# Designing a minibinder for the putative HNH nuclease YajD

An isoleucine on a loop of Clostridium YajD, a putative HNH nuclease, offers a binder a hydrophobic foothold amid charged neighbours.

Target sequence: MAILYKCRRRGCMKLAEEDSKYCSLHKDIELQRYKEYKRNKRNDKEYKKVNDFYNTKEWTRLRDLMRSEYLGMCVVCWAKDKIEMLHTIHHVEEVRDNFDRRLDASNLIGLCSSCHKRVHDEYKKGVQQKKNMQKILFGLIRKFGEEFKRNTGGV

Starting 92-residue minibinder: MKLEKESEMEGVRIKLEIDLDKGYAEATSLEPISLEKIEKIAKKLADMPSFMRIIALKLKGKEPDEEILKIVKKIYEKHKKKYKIKAIKILN

Modelled complex:
Amino acid sequence: MAILYKCRRRGCMKLAEEDSKYCSLHKDIELQRYKEYKRNKRNDKEYKKVNDFYNTKEWTRLRDLMRSEYLGMCVVCWAKDKIEMLHTIHHVEEVRDNFDRRLDASNLIGLCSSCHKRVHDEYKKGVQQKKNMQKILFGLIRKFGEEFKRNTGGV
Amino acid sequence: MKLEKESEMEGVRIKLEIDLDKGYAEATSLEPISLEKIEKIAKKLADMPSFMRIIALKLKGKEPDEEILKIVKKIYEKHKKKYKIKAIKILN
Repeated sequence: MAILYKCRRRGCMKLAEEDSKYCSLHKDIELQRYKEYKRNKRNDKEYKKVNDFYNTKEWTRLRDLMRSEYLGMCVVCWAKDKIEMLHTIHHVEEVRDNFDRRLDASNLIGLCSSCHKRVHDEYKKGVQQKKNMQKILFGLIRKFGEEFKRNTGGV
Repeated sequence: MKLEKESEMEGVRIKLEIDLDKGYAEATSLEPISLEKIEKIAKKLADMPSFMRIIALKLKGKEPDEEILKIVKKIYEKHKKKYKIKAIKILN
């Protein structure tokens, strides 16, 4: 008994194939575009270096620790007096831009999907907007840490 | 380590108390809360990191009823194998 869904490509009115998010036409096109994109990025020397890092056990351990350090919360939402669960541990200075800080906990912030997208949108706007957002995020990391100390008796 | 924060979650004022040493989190609603909001909050807390073992919900001025307990049990059963959560409790 199959449930039929619309092709998820924006503007497409055809039905998705039984085991796919897309109709037959868009399924093949999107897969090939995705494969070519990934191949080109993986052959880039800088991209390979970054990709290899994200597959290390050192990163996995640090990421999991940082999720616990941020109590599973999005720090941006916390600063706005809202509790949202983090989705990503984000490098404020991106790994490609500063490889030496890739395992630096002070460079890591927990973000929900919405805030993570907003941060990347700001990074895309230009160098100054990226630096401004990074300054804000570093400030939030520091503020979260200070709140943490007060809540534990000010050690 | 014990942490306390009053904040908004799913549009509801809550007090979140976390005891990291015990893996215990308690969310107390500070205003009337709908069944829909109880479910959304419980789901979010059940997705907390692996350090959480027990999640407690304290519904201000409201005794647990059968419908609330069914919701909490369903969320617990879905998450217990994926995470190390040992219990999701309704207090009060």

The binder's first two strands gather around this residue, target Ile83, while other side chains cover target Leu71 and Phe148. Residues below are the binder's unless marked as the target's. All structures and binding outcomes are computational estimates, not measurements.

## K5P/P49V/F51Y

Problem: What does K5P/P49V/F51Y do to the starting design?

Solution: Predicted affinity falls sharply, and no reliable complex emerges. Originally, Lys5 meets target Trp78, while loop residues Pro49 and Phe51 cover target Ser68 and Leu71. Proline may distort the first strand, but its effect is not isolated.

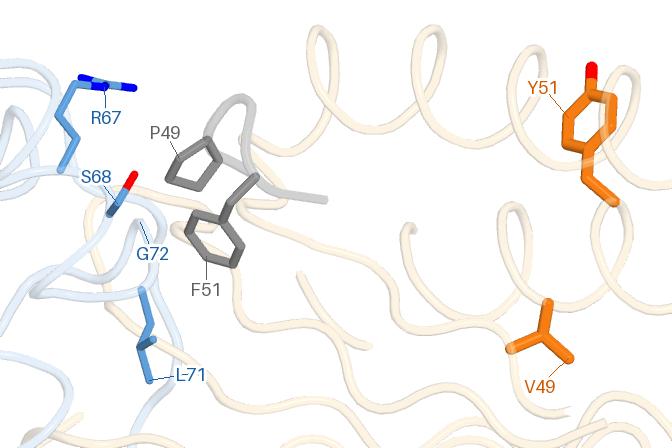
P49V/F51Y overlaid on the earlier pose near target Ser68 and Leu71, with old side chains gray, new ones orange and target residues blue. Here and below, any dashes link polar atoms that lie close in one sampled model; the text follows the consensus of the predictions, so the two can differ.

## L16D

Problem: Is L16D tolerated in the second strand?

Solution: It is predicted to be severely damaging, leaving the docking uncertain. Leu16 rests against target Ile83, and aspartate probably pays heavily for bringing charge into this hydrophobic contact.

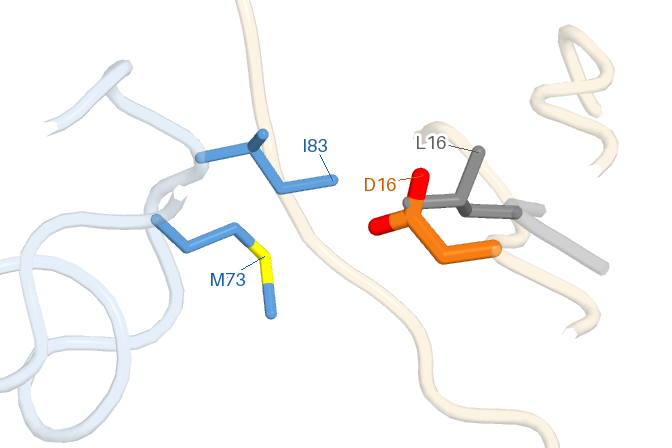
L16D overlaid on the earlier pose near target Met73 and Ile83.

## S7T/L16F/F51Y

Problem: How does S7T/L16F/F51Y fare?

Solution: This mutant is a far poorer predicted binder, without a dependable pose. Ser7 hydrogen-bonds to the backbone of target Asp81 and Lys82, Leu16 touches target Ile83, and Phe51 meets target Leu71. The larger replacements may crowd these contacts.

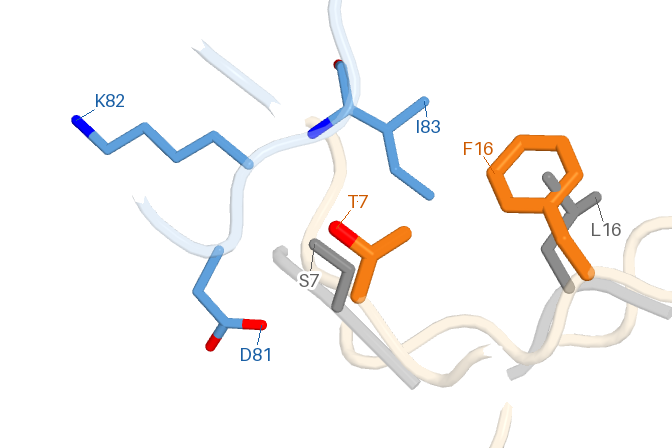
S7T/L16F overlaid on the earlier pose near target Asp81, Lys82 and Ile83.

## E4M/M9E/R13E

Problem: What follows from E4M/M9E/R13E?

Solution: Predicted affinity plunges, and the binder cannot be placed reliably. Glu4 is peripheral, but Met9 contacts target Ile83 and Arg13 salt-bridges target Asp81. The new glutamates plausibly spoil that packing and turn attraction into repulsion.

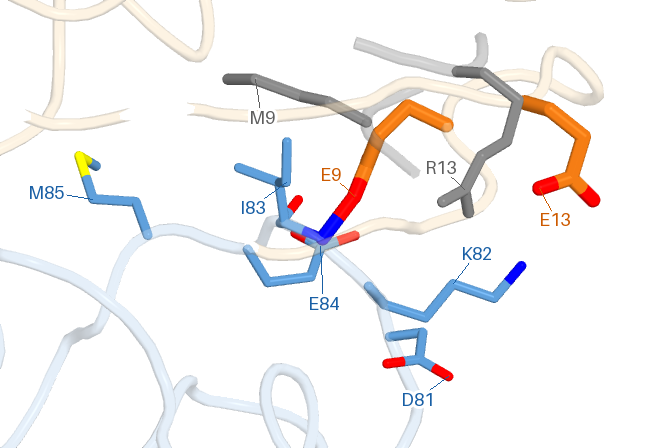
M9E/R13E with target Asp81 through Met85.

## S7G

Problem: What does S7G do in the first strand?

Solution: It is predicted to improve binding and becomes the running best. Gly7 gives up serine's hydrogen bonds and only grazes target Asp81 and Ile83. Lys44 loses target Met85 and Pro49 loses target Ser68, but Lys5 gains a hydrogen bond to target Trp78's backbone. Removing the side chain may let the strand settle differently.

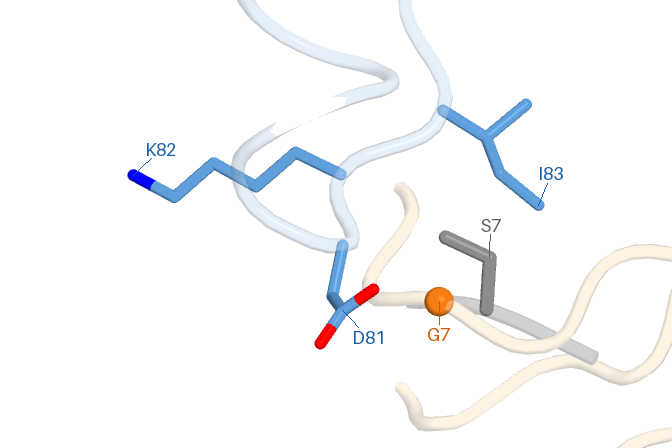
S7G beside target Asp81, Lys82 and Ile83.

## K5F/I14W/F51H

Problem: How does K5F/I14W/F51H compare with the running best?

Solution: It is predicted to bind more weakly. Phe5 reaches target Met73, Ile83 and Phe148, but forfeits lysine's hydrogen bond to target Trp78 and salt bridge to target Asp81. Trp14 only brushes target Ile83, and His51 has no stable partner. The new packing apparently cannot repay these losses.

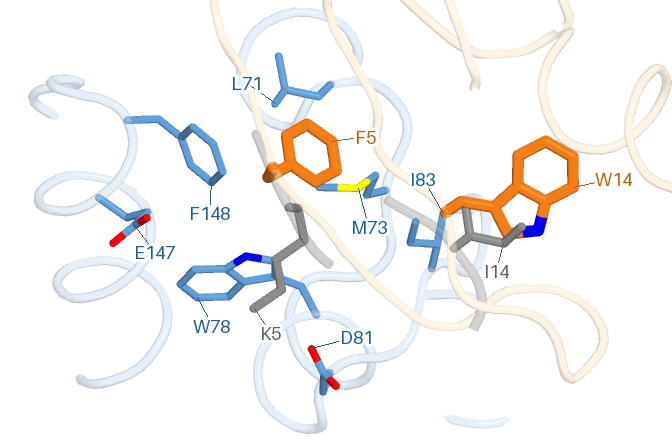
K5F/I14W with target Trp78, Asp81, Ile83 and Phe148.

## L3M/L20K/S50P

Problem: What is the effect of L3M/L20K/S50P?

Solution: Predicted affinity rises, and all three mutations carry forward. Met3 keeps target Leu71 while trading target Phe148 and Asn151 for target Met73 and Phe144. In a loop, Lys20 also retains target Leu71, adding target Ser68 and a salt bridge to target Glu69; its hydrocarbon stem and charged tip seem suited to this mixed surface. Position 50 stays off the interface, although Pro49 regains target Ser68.

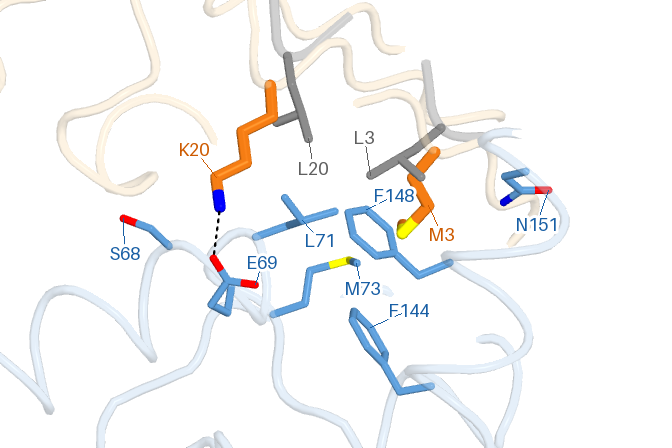
L3M/L20K with target Glu69, Leu71, Met73 and Phe144.

## M3L/K20L/P49F

Problem: Where does M3L/K20L/P49F lead?

Solution: The mutant is a poorer predicted binder. Leu3 resumes its earlier contacts, Leu20 loses the bridge to target Glu69, and Phe49 retains only target Leu71. These changes seem to outweigh new packing by Asp47 and Met48 around target Met85.

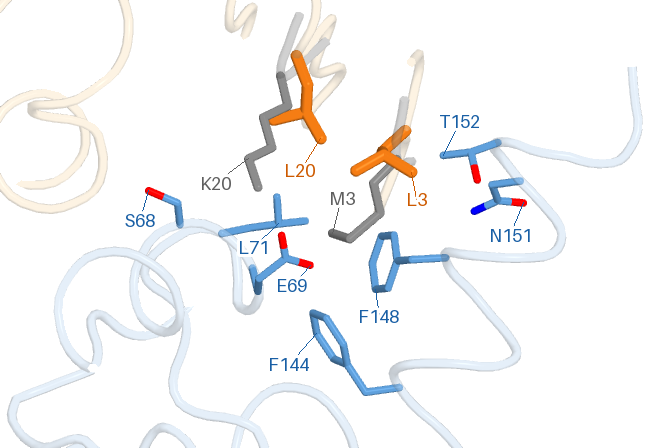
M3L/K20L with target Glu69, Leu71 and Phe148.

## E6R/I18N/K44R

Problem: Does E6R/I18N/K44R help or hurt?

Solution: It is predicted to impair binding greatly, with no trustworthy docking. Glu6 is marginal, whereas Ile18 contacts target Leu71 and Lys44, on the first helix, pairs with target Glu84. Polar asparagine may undermine the packing, and arginine may fit differently despite keeping the charge.

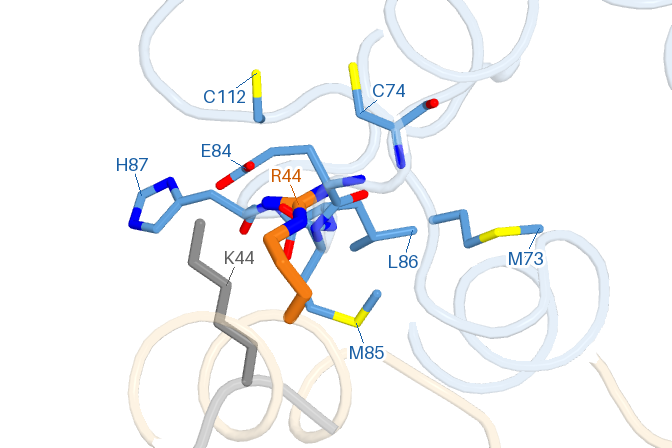
K44R overlaid on the earlier pose near target Glu84 and Met85.

## E4N/K44R/F51L

Problem: What happens with E4N/K44R/F51L?

Solution: Predicted affinity drops steeply, and the pose is unresolved. The mutations affect Glu4's faint contact with target Asn151, Lys44's salt bridge and Phe51's packing against target Ser68 and Leu71. K44R is again a suspect, but is not tested alone.

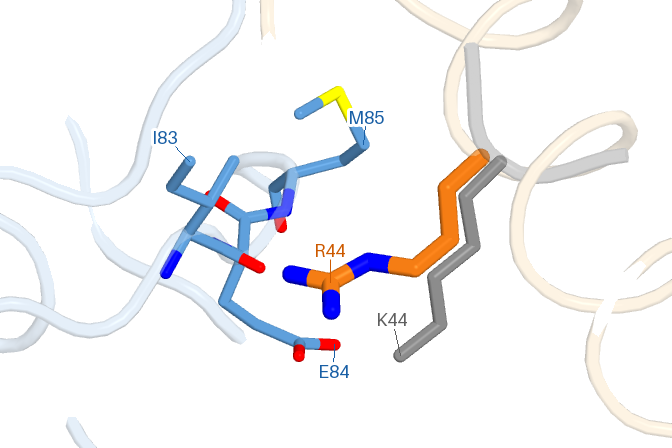
K44R overlaid on the earlier pose near target Ile83, Glu84 and Met85.

## K2D/K5E/M9E

Problem: How does the first strand take K2D/K5E/M9E?

Solution: Much weaker binding is predicted, with no convincing complex. Lys2 scarcely reaches the target, but Lys5 pairs with target Asp81 and Met9 covers target Ile83. The added negative charge probably repels this loop's acidic residues.

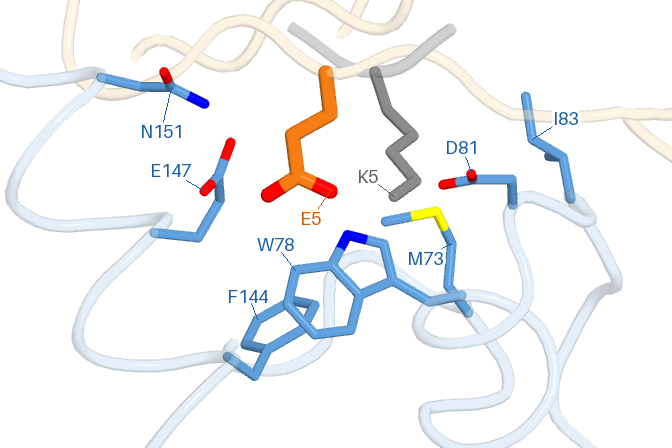
K5E overlaid on the earlier pose near target Trp78 and Asp81.

## P49L/K73E/H79K

Problem: What does P49L/K73E/H79K bring?

Solution: This better predicted binder becomes the running best. Leu49 keeps target Leu71 but releases target Arg67, Ser68 and Gly72. Asp47 and Met48 gain target Met85, and Met48 also reaches target Ile83. Replacing proline may free the loop, yet the poorer Phe49 mutant shares these gains, so they guarantee nothing. Positions 73 and 79, on the binder's second helix, have no lasting target contact before or after.

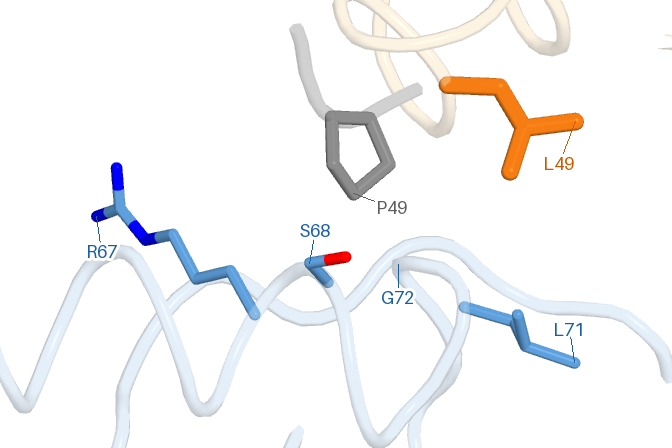
P49L with target Arg67, Ser68, Leu71 and Gly72.

## E6A/G7D/L16E

Problem: Is E6A/G7D/L16E advantageous?

Solution: It is predicted to be highly damaging, and no pose is credible. Glu6 and Gly7 skim target Asp81, while Leu16 lies against target Ile83. Asp7 may repel the former, and Glu16, like Asp16, probably mismatches the latter.

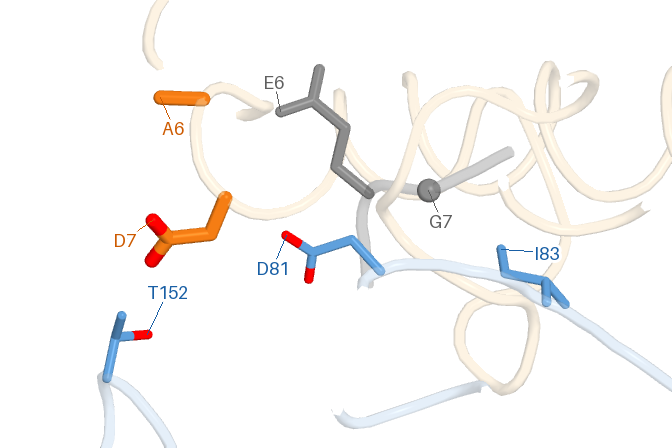
E6A/G7D overlaid on the earlier pose near target Asp81 and Ile83.

## K20G/S29P/L57F

Problem: What results from K20G/S29P/L57F?

Solution: Predicted affinity falls a long way. Gly20 abandons target Ser68, Glu69 and Leu71, Asp47 and Phe51 lose packing, and Glu10 approaches the like-charged target Glu84. Positions 29 and 57 remain off the interface, though their mutations could disturb the binder's strands.

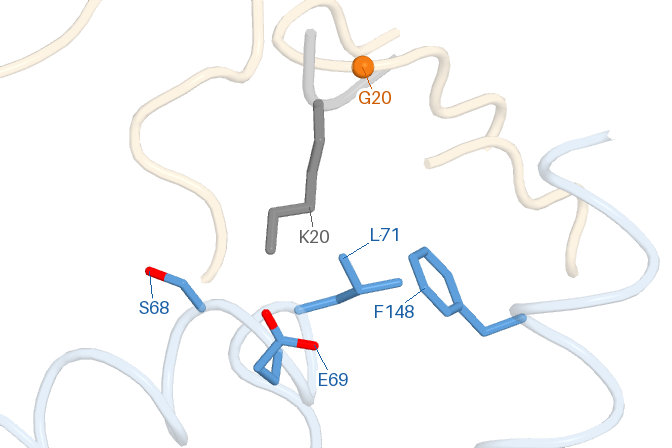
K20G with target Ser68, Glu69 and Leu71.

## E8Q/I18M/F51T

Problem: How does E8Q/I18M/F51T perform?

Solution: It is a much poorer predicted binder. Gln8 preserves the backbone hydrogen bonds to target Asp81 and Ile83, Met18 still meets target Leu71, and Thr51 merely loosens contact with target Ser68. The contacts do not explain so large a drop.

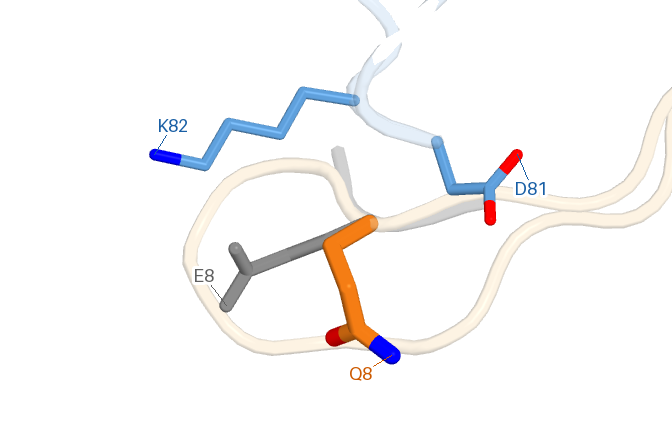
E8Q beside target Asp81 and Lys82.

## I18E

Problem: What does I18E do in the second strand?

Solution: It is predicted to impair binding severely. Glu18 still touches target Leu71, probably an unfavorable place for charge. Lys5 loses its polar links to target Trp78 and Asp81, and new salt bridges, Glu8 to target Lys82 and Arg13 to target Asp81, do not compensate.

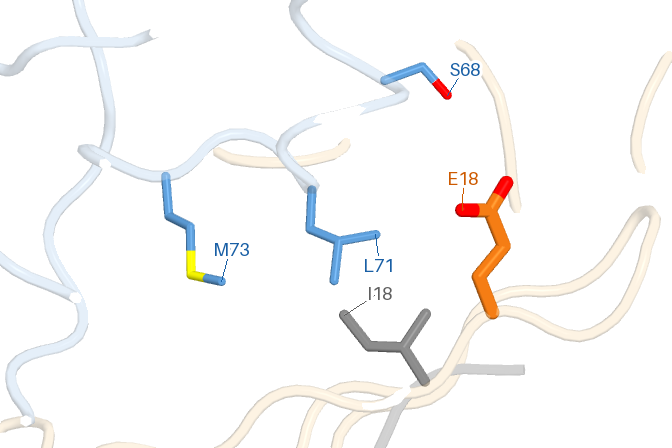
I18E with target Ser68, Leu71 and Met73.

## E6I

Problem: How does E6I fare in the first strand?

Solution: It is predicted to be tolerated, with little change, and is not carried forward. Either side chain hardly reaches target Asp81, which probably explains the indifference.

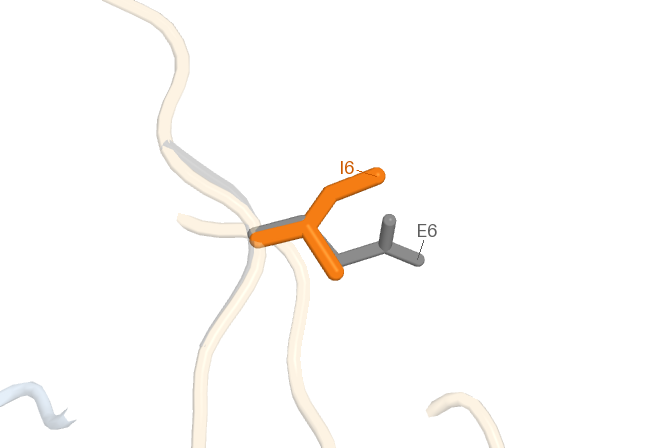
E6I, with no target residue near enough to draw.

## M1W/G7K/L16Y

Problem: What comes of M1W/G7K/L16Y?

Solution: The mutant is predicted to bind far more weakly, with no secure placement. Met1 rests on target Phe148, while Gly7 and Leu16 lie by target Ile83. Each replacement adds bulk, so crowding is plausible.

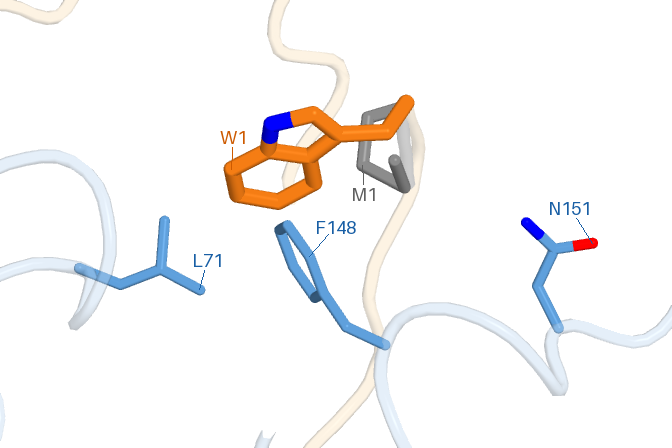
M1W overlaid on the earlier pose near target Leu71, Phe148 and Asn151.

## L3M/S7G/L20K/P49L/S50P/K73E/H79K

The overall best design carries these mutations and is a far better predicted binder than the start, with a confidently modelled interface.

Final sequence: MKMEKEGEMEGVRIKLEIDKDKGYAEATSLEPISLEKIEKIAKKLADMLPFMRIIALKLKGKEPDEEILKIVEKIYEKKKKKYKIKAIKILN

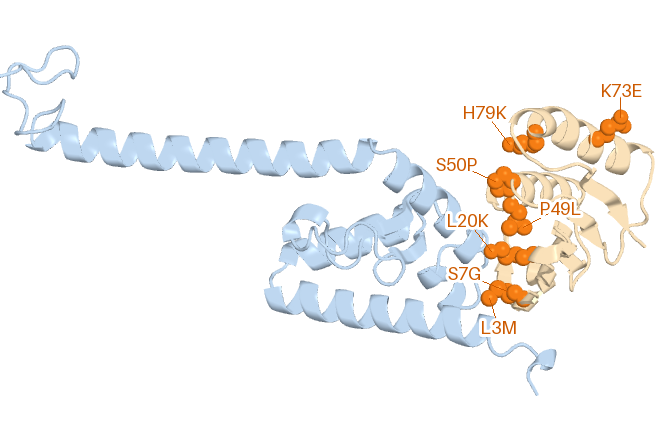
The final complex, with the target pale blue, the binder pale orange and side chains changed from the start as orange spheres.

## What this target wants

The predictions favor moderately sized hydrophobic side chains: Met9, Ile14, Leu16 and Met48 around target Ile83, Met3, Ile18 and Leu49 against target Leu71, and Met1 on target Phe148. They also favor glycine at position 7, beside Glu8's backbone pairing with the target loop, and retaining Phe51 by target Ser68. Lys5, Lys20 and Lys44 complement target Asp81, Glu69 and Glu84, respectively.

The clearest things to avoid are acidic residues at positions 16 and 18. Combined mutants argue, less directly, against bulk at 7 and 16, negative charge at 5 and 9, and replacing the salt-bridging lysines.